# Design review: an antibody Fv against the gramicidin synthase carrier domain

The target is the carrier domain of linear gramicidin synthase subunit A from Brevibacillus parabrevis: APRTELEATLAHIWGEVLGIERIGIRDNFFELGGDSIKGLQIASRLQRINWTMVINHLFLYPTIEQIAPFVTSEQ

The starting Fv, numbered sequentially along its heavy (H:) and light (L:) chains, is: VH: QVQLVQSGAEVKKPGASVKVSCKASGYTSDKFVMHWVRQAPGQGLEWMGRIIYYIDDTKYAPRLQDRVTMTRDTSTSTVYMELSSLRSEDTAVYYCARLEAKKHSKMYWGQGTTVTVSS VL: DVVMTQSPLSLPVTLGQPASISCKSSQSLDLGFFVIILNWFQQRPGQSPRRLIYETSNRASGVPDRFSGSGSGTDFTLKISRVEAEDVGVYYCMQQSRGTPTFGQGTRLEIK

The two are predicted to dock like this:
């Protein structure tokens, strides 16, 4: 289960992009059917709410738990 | 300037374990990945594994996964690599290498720790 | 595991001349839209490695512009436009695009 606002937001956006109602924080993006296009869509949606996910980080750290520390926000 | 300081050289017998520490000098973020890489005498580099410090998440090379453990101590901001059931083939220089999440163009390397396994 | 094969293994170069090091992977490292995660490291005699190139072609902080990387698929190249005495050492490629990260066997660059 998501432990932070960031993890919850990531789970929500991943679910929307992947078409999956519930995303666990240890679920692997690529095993869920993610690809580079869907990764870009996720990064784009995050950018619209002022969070930046570096797309190559998603490849290296493909679960929400893994990537969350590397997602940044602008204030 | 960030510098990584590793624990000192060790001489071990086959079957023993070794635990090498790695700590950044000065102020640093806890949002980093620490890789461990070793180099046997006269040989190339071998990736051993990495720890995502903030969430204590590890991944190990399959050849080593039964013998290697990477841990962290948040109270001292130190990362450890422990290798058990040592063999003469484990004689090597062991390096830690740090990659900060927000500045992935920079990678910092420790000075290396020589581990000698001999009977 | 993806095997990374470097050539040449020994590279004597005259000061001021260009050098080129090849790294070939046993599988394509192309992963669609993602940038190929292929690194180049330099290890000078008696020193720790340092990263020169990340993500195939990006120079790491503090690396002179005489170093450049390129490649795709299975073929990758590190170039030094004009070799200087400080460039002596062993150069390694390392991939992180497929499975376990793996290094090439190294290329020793020497001044002849």
């Amino acid at each position: 289960a998501p432990r932070t606002e960031l993890e919850a937001t990531l789970a929500h956006i991943w679910g929307e992009v992947l078409g999956i109602e519930r995303i666990g924080i240890r679920d692997n993006f690529f095993e869920l059917g993610g690809d580079s296009i869907k990764g870009l869509q996720i990064a784009s949606r995050l950018q619209r709410i002022n969070w930046t996910m570096v797309i190559n980080h998603l490849f290296l750290y493909p679960t929400i738990e893994q990537i969350a520390p590397f997602v940044t926000s602008e204030q | 300037q960030v510098q990584l300081v590793q624990s000192g050289a060790e001489v071990k017998k086959p079957g023993a374990s070794v635990k090498v520490s790695c700590k950044a000098s000065g102020y640093t973020s806890d949002k980093f990945v620490m890789h461990w890489v070793r180099q046997a005498p006269g040989q190339g580099l071998e990736w051993m594994g990495r720890i995502i410090y903030y969430i204590d998440d590890t991944k190990y090379a399959p050849r080593l996964q039964d013998r290697v453990t990477m841990t962290r101590d948040t109270s001292t901001s130190t990362v450890y690599m422990e290798l058990s059931s040592l063999r003469s083939e484990d004689t090597a220089v062991y390096y830690c290498a740090r990659l900060e999440a927000k500045k992935h163009s920079k990678m910092y390397w420790g000075q290396g720790t020589t581990v000698t396994v001999s009977s | 595991d993806v095997v990374m094969t470097q050539s040449p293994l020994s590279l004597p170069v005259t000061l001021g001349q260009p050098a080129s090091i090849s790294c070939k992977s046993s599988q394509s490292l192309d992963l669609g839209f993602f940038v190929i995660i292929l690194n180049w490291f330099q290890q000078r005699p008696g020193q720790s490695p340092r990263r020169l190139i990340y993500e195939t072609s990006n120079r790491a902080s503090g690396v002179p512009d005489r170093f450049s990387g390129s490649g795709s698929g299975t073929d990758f190249t590190l170039k030094i436009s004009r070799v200087e005495a400080e460039d002596v050492g062993v150069y390694y490629c390392m991939q992180q695009s497929r499975g376990t990260p793996t290094f090439g066997q190294g290329t020793r660059l020497e001044i002849k």

All structures and binding effects described here are computed, and none has been measured.

## H:V33F

H:V33, in CDR-H1, rests against the target's aromatic residues Y61 and F70. Engineered into the starting design, H:V33F is predicted to loosen binding. No reliable pose emerges, so the new contacts are unknown. The space beside these rings may fit a valine but not another ring. The starting design remains the running best.

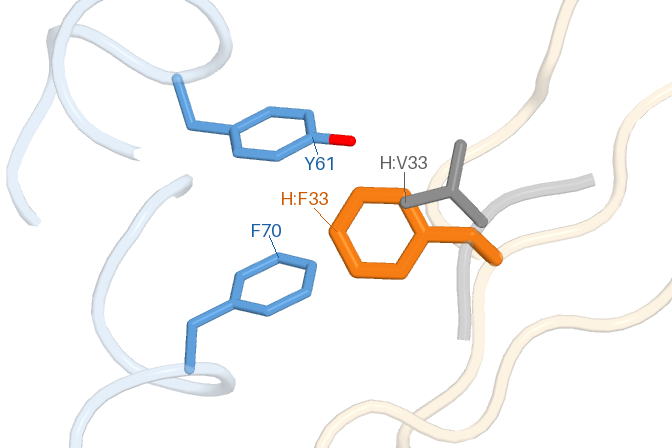
H:V33F is shown with the old side chain in gray, the new one in orange, and target Y61 and F70 in blue. Dashes in these pictures mark polar contacts in a single prediction; the text follows the consensus of the predictions, so the two can differ.

## H:I52W and H:A101V

H:I52, in CDR-H2, touches target Y61 and Q66, while H:A101, in CDR-H3, touches F70. The variant is expected to lose affinity, and neither swap is kept. Its placement on the target is uncertain. Both swaps add bulk, so crowding is plausible, but neither can be singled out.

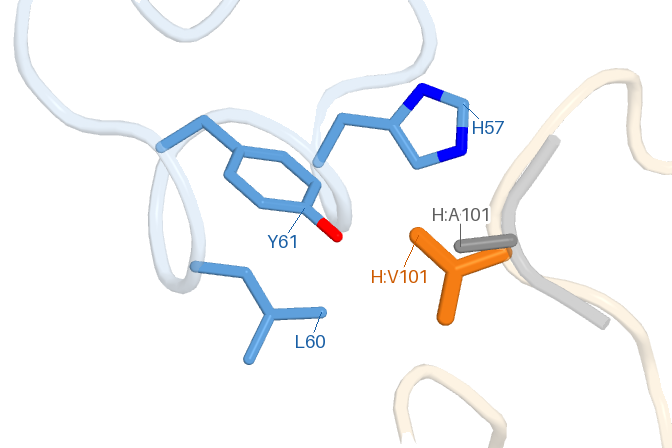
H:A101V appears with target H57, L60 and Y61, the old binder laid onto the new pose.

## H:A101N, L:F33H, L:I37Y and L:Q96V

H:A101 meets target F70. In CDR-L1, L:F33 lies against S36 and L40, and L:I37 against F59 and L60, a pair that L:Q96 of CDR-L3 only grazes. The sequence containing these swaps binds more loosely in the prediction and is dropped. Its binding mode is unresolved, though putting more polar groups against several hydrophobic target residues could be costly.

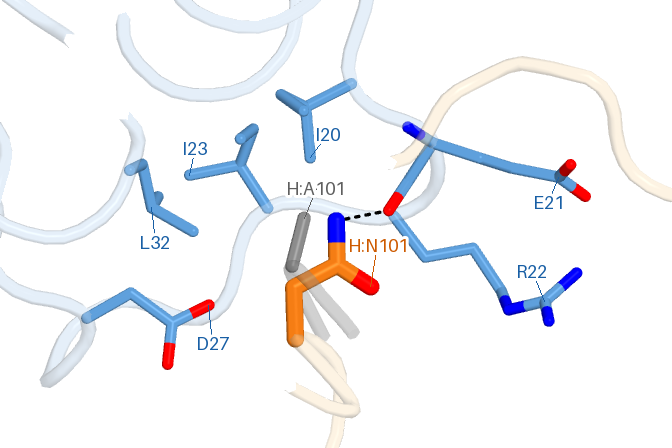
H:A101N appears with target I20, E21, R22, I23, D27 and L32, the old binder laid onto the new pose.

## H:A101P and L:S97G

H:A101 contacts target F70, and L:S97, in CDR-L3, brushes F59. The predicted effect of the pair is that binding gets much stronger, and both swaps enter the running best.

H:P101 fits against target H57, Y61 and F70, and its backbone hydrogen-bonds to H57. L:G97 still only brushes F59, while L:F34 gains contact with N56. Proline may stiffen CDR-H3 while offering a compact ring to the aromatic patch, although a contribution from the glycine cannot be excluded.

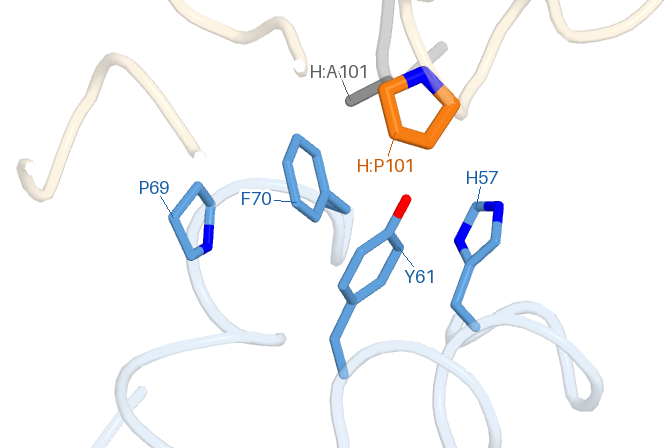
H:A101P is shown with target H57, Y61, P69 and F70.

## H:K103R, H:S105L, L:L31N and L:Q96E

H:K103 and H:S105, in CDR-H3, have no lasting target contact. L:L31, in CDR-L1, touches target F59, and L:Q96 now touches L60. Engineered into the running best, these swaps loosen predicted binding and are set aside.

The pose moves. H:L105 reaches H57 and F70, H:R103 stays free, L:N31 keeps F59, and L:E96 only skims F59 and L60. H:V33 and H:I52 lose F70, and H:P101 loses its hydrogen bond. Added polarity beside F59 and L60 may be unfavorable, but the individual effects are entangled.

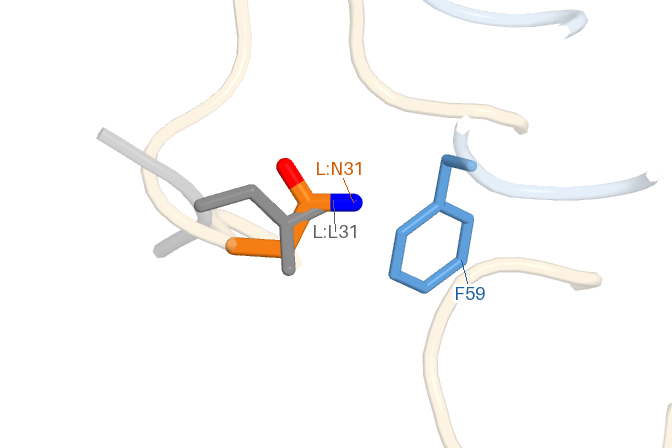
L:L31N is shown with target F59.

## L:F33L

L:F33 covers target S36, I37 and L40, with a backbone hydrogen bond to S36. The L:F33L variant is expected to keep roughly the affinity of the running best, which stays as it is.

Leucine covers the same residues, and the backbone bond to S36 passes to L:L31. Elsewhere, H:Y54 gains a hydrogen bond to the Q66 backbone as H:P101 loses H57. This stretch of target helix apparently does not need an aromatic partner.

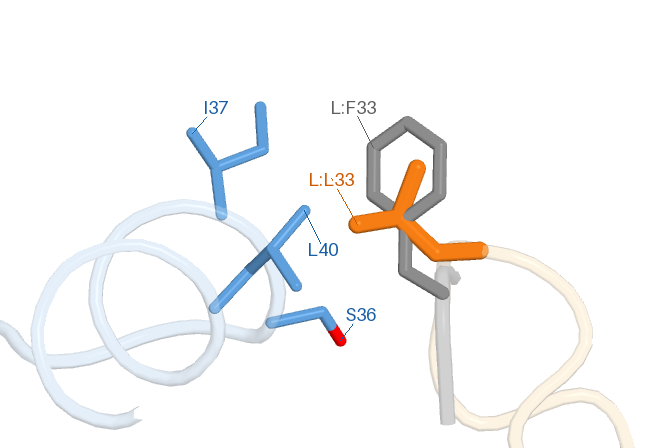
L:F33L is shown with target S36, I37 and L40.

## H:V33Y, H:I52S, L:F33I and L:V35N

H:V33 and H:I52 share target Y61 and F70, with H:I52 also touching Q66. L:F33 covers S36, I37 and L40, and the L:V35 backbone hydrogen-bonds to N56. The sequence containing these swaps is modelled to bind far more loosely and is discarded. There is no dependable pose to interpret. Enlarging H:V33 while shrinking H:I52 may spoil the fit around the target's rings, though the light-chain swaps could also matter.

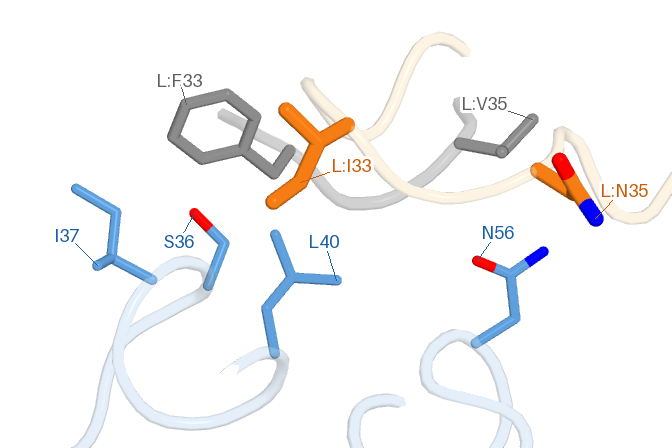
L:F33I and L:V35N are shown with target S36, I37, L40 and N56.

## H:K102R

H:K102, in CDR-H3, leans on target T72. The computed effect of H:K102R is that binding gets stronger, and the swap is carried forward.

Arginine retains T72, adds F70, and hydrogen-bonds to the backbone of P69 and V71, while H:P101 gives up its H57 bond and Y61 contact. Since the charge is unchanged, the gain probably reflects the broad guanidinium group, which can reach several carbonyls at the end of a target helix.

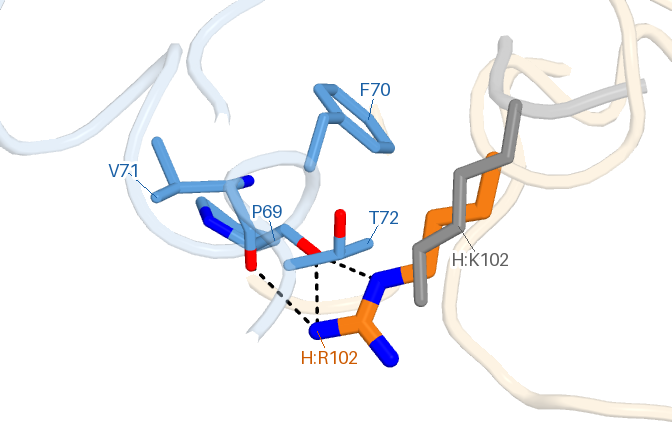
H:K102R is shown with target P69, F70, V71 and T72.

## H:K31E and H:I52L

H:K31, in CDR-H1, touches target P69, and H:I52 touches Y61, Q66 and F70. Engineered into the running best, the pair roughly preserves predicted binding and is not adopted.

H:E31 still meets P69, suggesting that this contact depends little on charge. H:L52 keeps Y61 and Q66 but loses F70, which H:L99 picks up. H:Y54 gains Q66 and H:R102 loses T72, so the small changes may cancel.

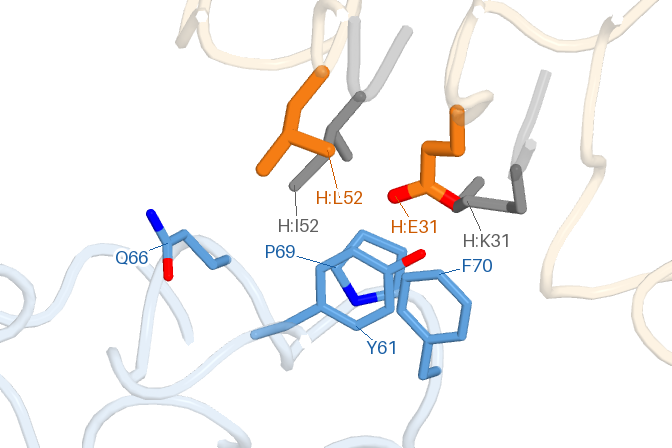
H:I52L and H:K31E are shown with target Y61, Q66, P69 and F70.

## H:I55R

H:I55, in CDR-H2, lies along target E65 and Q66. The H:I55R variant is predicted to lose a great deal of affinity, so isoleucine stays. The complex cannot be placed with confidence. A nearby glutamate does not guarantee a welcome for positive charge, and the nonpolar contact with the stems of E65 and Q66 may be worth more.

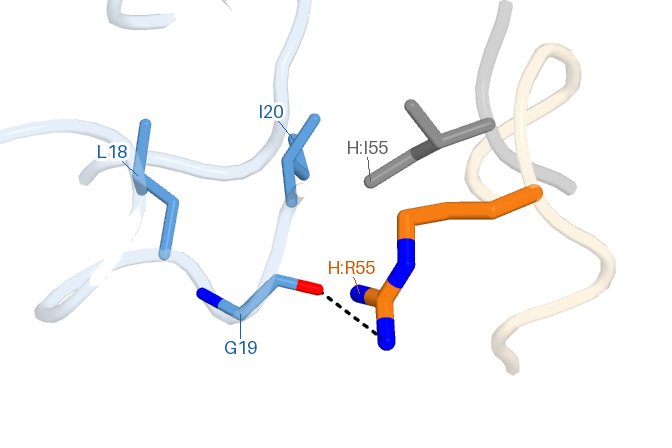
H:I55R appears with target L18, G19 and I20, the old binder laid onto the new pose.

## L:F33N

L:F33 spans target S36, I37 and L40 and bonds to S36 through its backbone. The sequence containing L:F33N is computed to bind more loosely, leaving the running best unchanged.

Asparagine keeps the backbone bond and L40 but no longer nestles against S36 and I37. Its neighbor L:F34 loses F59 and gains D35. Reduced hydrophobic coverage is a plausible cost in this background.

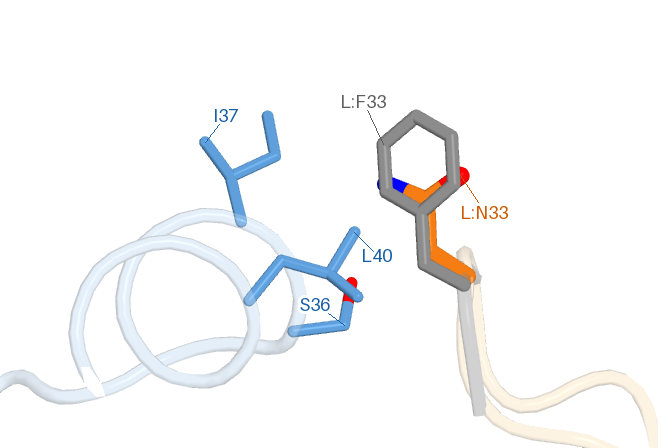
L:F33N is shown with target S36, I37 and L40.

## H:R102Q

H:R102 bonds to the backbone of target P69 and V71 and touches F70 and T72. The expected effect of H:R102Q is that binding gets neither stronger nor weaker, and arginine is retained.

Glutamine keeps the P69 bond and the F70 contact, while H:P101 recovers Y61 and its H57 bond. Taken with the lysine comparison, this suggests that a planar hydrogen-bond donor matters more here than positive charge.

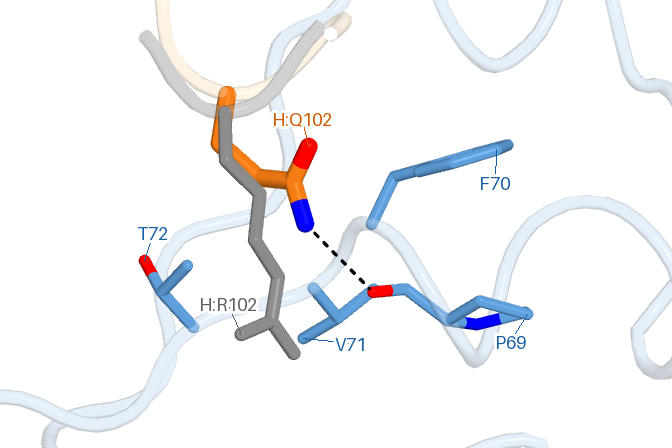
H:R102Q is shown with target P69, F70, V71 and T72.

## H:P101L

H:P101 sits against target H57 and F70. Engineered into the running best, H:P101L sharply loosens modelled binding, so proline stays.

Leucine touches only F70. Next door, H:R102 abandons its bonds to P69 and V71 for a salt bridge with E74 and a backbone bond to H57. Proline seems to supply a loop shape that a larger hydrophobic side chain cannot replace.

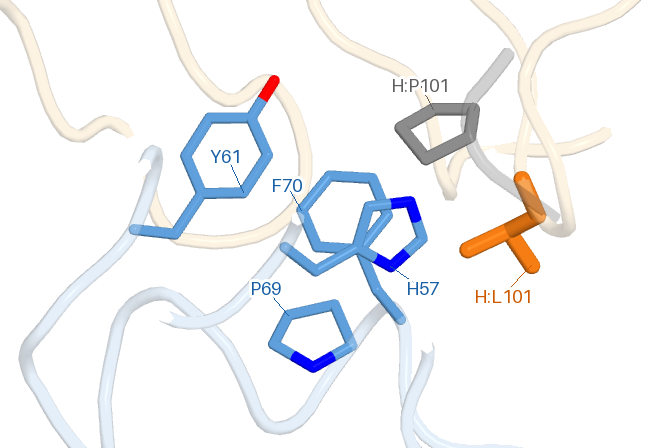
H:P101L is shown with target H57, Y61, P69 and F70.

## H:D57S and L:Q96M

H:D57, in CDR-H2, touches and hydrogen-bonds to target Q66 but lies near the similarly charged E65. L:Q96 contacts L60. This variant is predicted to lose affinity and is not kept.

H:S57 scarcely reaches Q66, while L:M96 maintains L60. L:F34 loses N56 and L:I37 loses F59. Giving up the Q66 bond may outweigh any relief from repulsion, but the methionine could share responsibility.

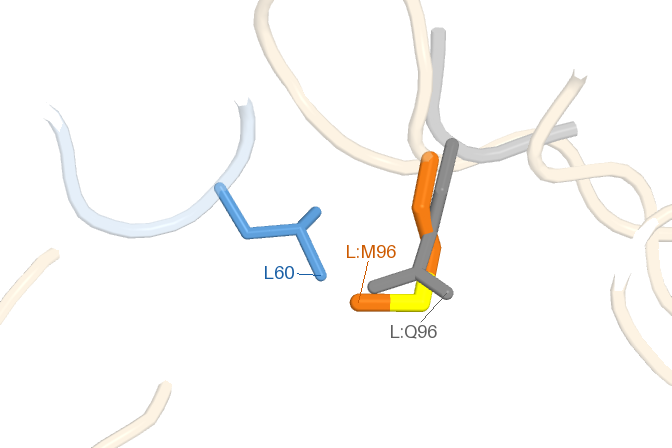
L:Q96M is shown with target L60.

## H:D30T, H:K31E, H:S105L and L:F33N

H:D30, in CDR-H1, and H:S105 make no persistent target contact. H:K31 touches target P69, and L:F33 covers S36, I37 and L40. The sequence containing these swaps is predicted to bind more tightly, and all four join the running best.

H:L105 now lies against H57 and F70, H:T30 stays free, and H:E31 keeps P69. L:N33 hydrogen-bonds to S36 and touches L40. H:Y54 gains a bond to the Q66 backbone, H:L99 replaces H:I52 at F70, and H:D57 is no longer close to E65.

The leucine's added hydrophobic contact is an attractive explanation, but no variant isolates it. H:S105L also appears in an unfavorable combination, and L:F33N alone weakens predicted binding, so the accompanying swaps matter.

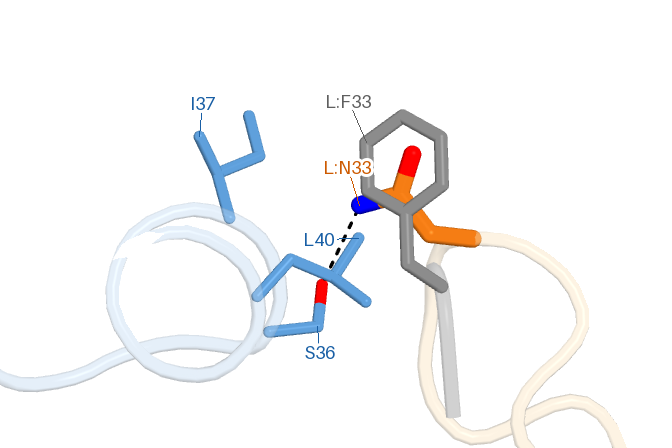
L:F33N is drawn beside target S36, I37 and L40.

## H:I55K, H:H104K, L:I37S and L:Q96L

H:I55 contacts target E65 and Q66, while H:H104, in CDR-H3, has no stable partner. L:I37 touches N56 and L60, and L:Q96 touches L60. The modelled effect is that binding gets much weaker, and the set is dropped.

The Fv shifts, and H:Y54 loses Q66. H:K55 forms a salt bridge with E65 but also approaches target R3 and R26, whose repulsion could help explain H:I55R as well. H:K104 stays free, L:S37 loses L60, and L:L96 keeps L60 while adding a backbone bond to N56. Both repulsion and lost packing may contribute.

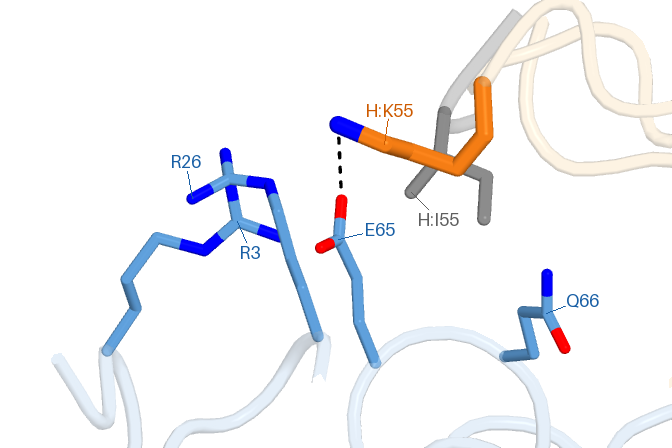
H:I55K is shown with target R3, R26, E65 and Q66.

## L:D30P and L:V35I

In CDR-L1, L:D30 has no regular target contact, and L:V35 fits against target I55, N56 and F59. The variant is expected to lose affinity, and neither swap is retained.

L:I35 keeps I55 and N56 but loses F59, and L:P30 stays free. L:G32 and L:N33 gain backbone bonds to S36, yet L:L31 loses F59 and L:N33 loses L40. The loop appears to trade hydrophobic contact for hydrogen bonds that do not repay it.

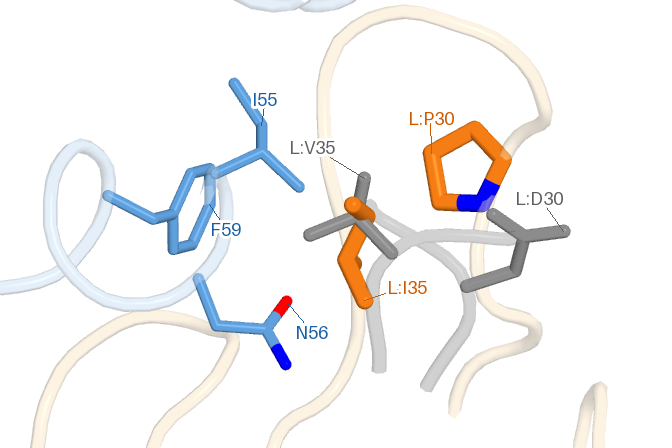
L:V35I and L:D30P are shown with target I55, N56 and F59.

## The resulting design and the target's preferences

The overall best carries H:D30T, H:K31E, H:A101P, H:K102R, H:S105L, L:F33N and L:S97G. It is predicted to bind far more tightly than the start, through a confidently modelled interface.

Its sequence is: VH: QVQLVQSGAEVKKPGASVKVSCKASGYTSTEFVMHWVRQAPGQGLEWMGRIIYYIDDTKYAPRLQDRVTMTRDTSTSTVYMELSSLRSEDTAVYYCARLEPRKHLKMYWGQGTTVTVSS VL: DVVMTQSPLSLPVTLGQPASISCKSSQSLDLGNFVIILNWFQQRPGQSPRRLIYETSNRASGVPDRFSGSGSGTDFTLKISRVEAEDVGVYYCMQQGRGTPTFGQGTRLEIK

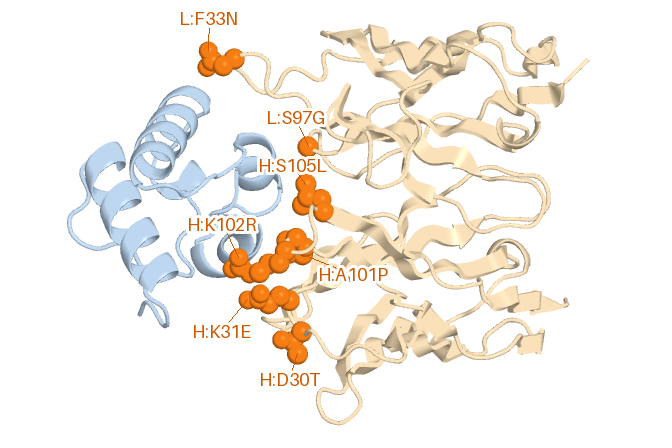
The final complex is shown with the target in pale blue, the binder in pale orange, and side chains that differ from the start as orange spheres.

The predictions favor close nonpolar packing around target H57, Y61, P69 and F70, supplied by H:V33, H:I52, H:L99, H:P101 and H:L105. Proline at H:101 is the clearest preference, and valine fares better than phenylalanine at H:33. Arginine or glutamine suits H:102, although the arginine retains only a P69 contact in the final model.

Along target E65 and Q66, the favored arrangement is a hydrophobic H:I55 flanked by hydrogen bonds from H:Y54 and H:D57. Across target I55, N56, F59 and L60, it is the aliphatic L:L31, L:V35 and L:I37, supported by L:Q96. Hydrogen bonds from the L:I36 backbone to N56 and from L:E55 to H57 complete that side. L:33 accepts phenylalanine or leucine, while asparagine succeeds only alongside other swaps.

The predictions argue against positive charge at H:55, leucine at H:101 and aromatic bulk at H:33. Less firmly, because the evidence comes from combined swaps, they also discourage large size changes at H:52 and more polar side chains facing target F59 and L60.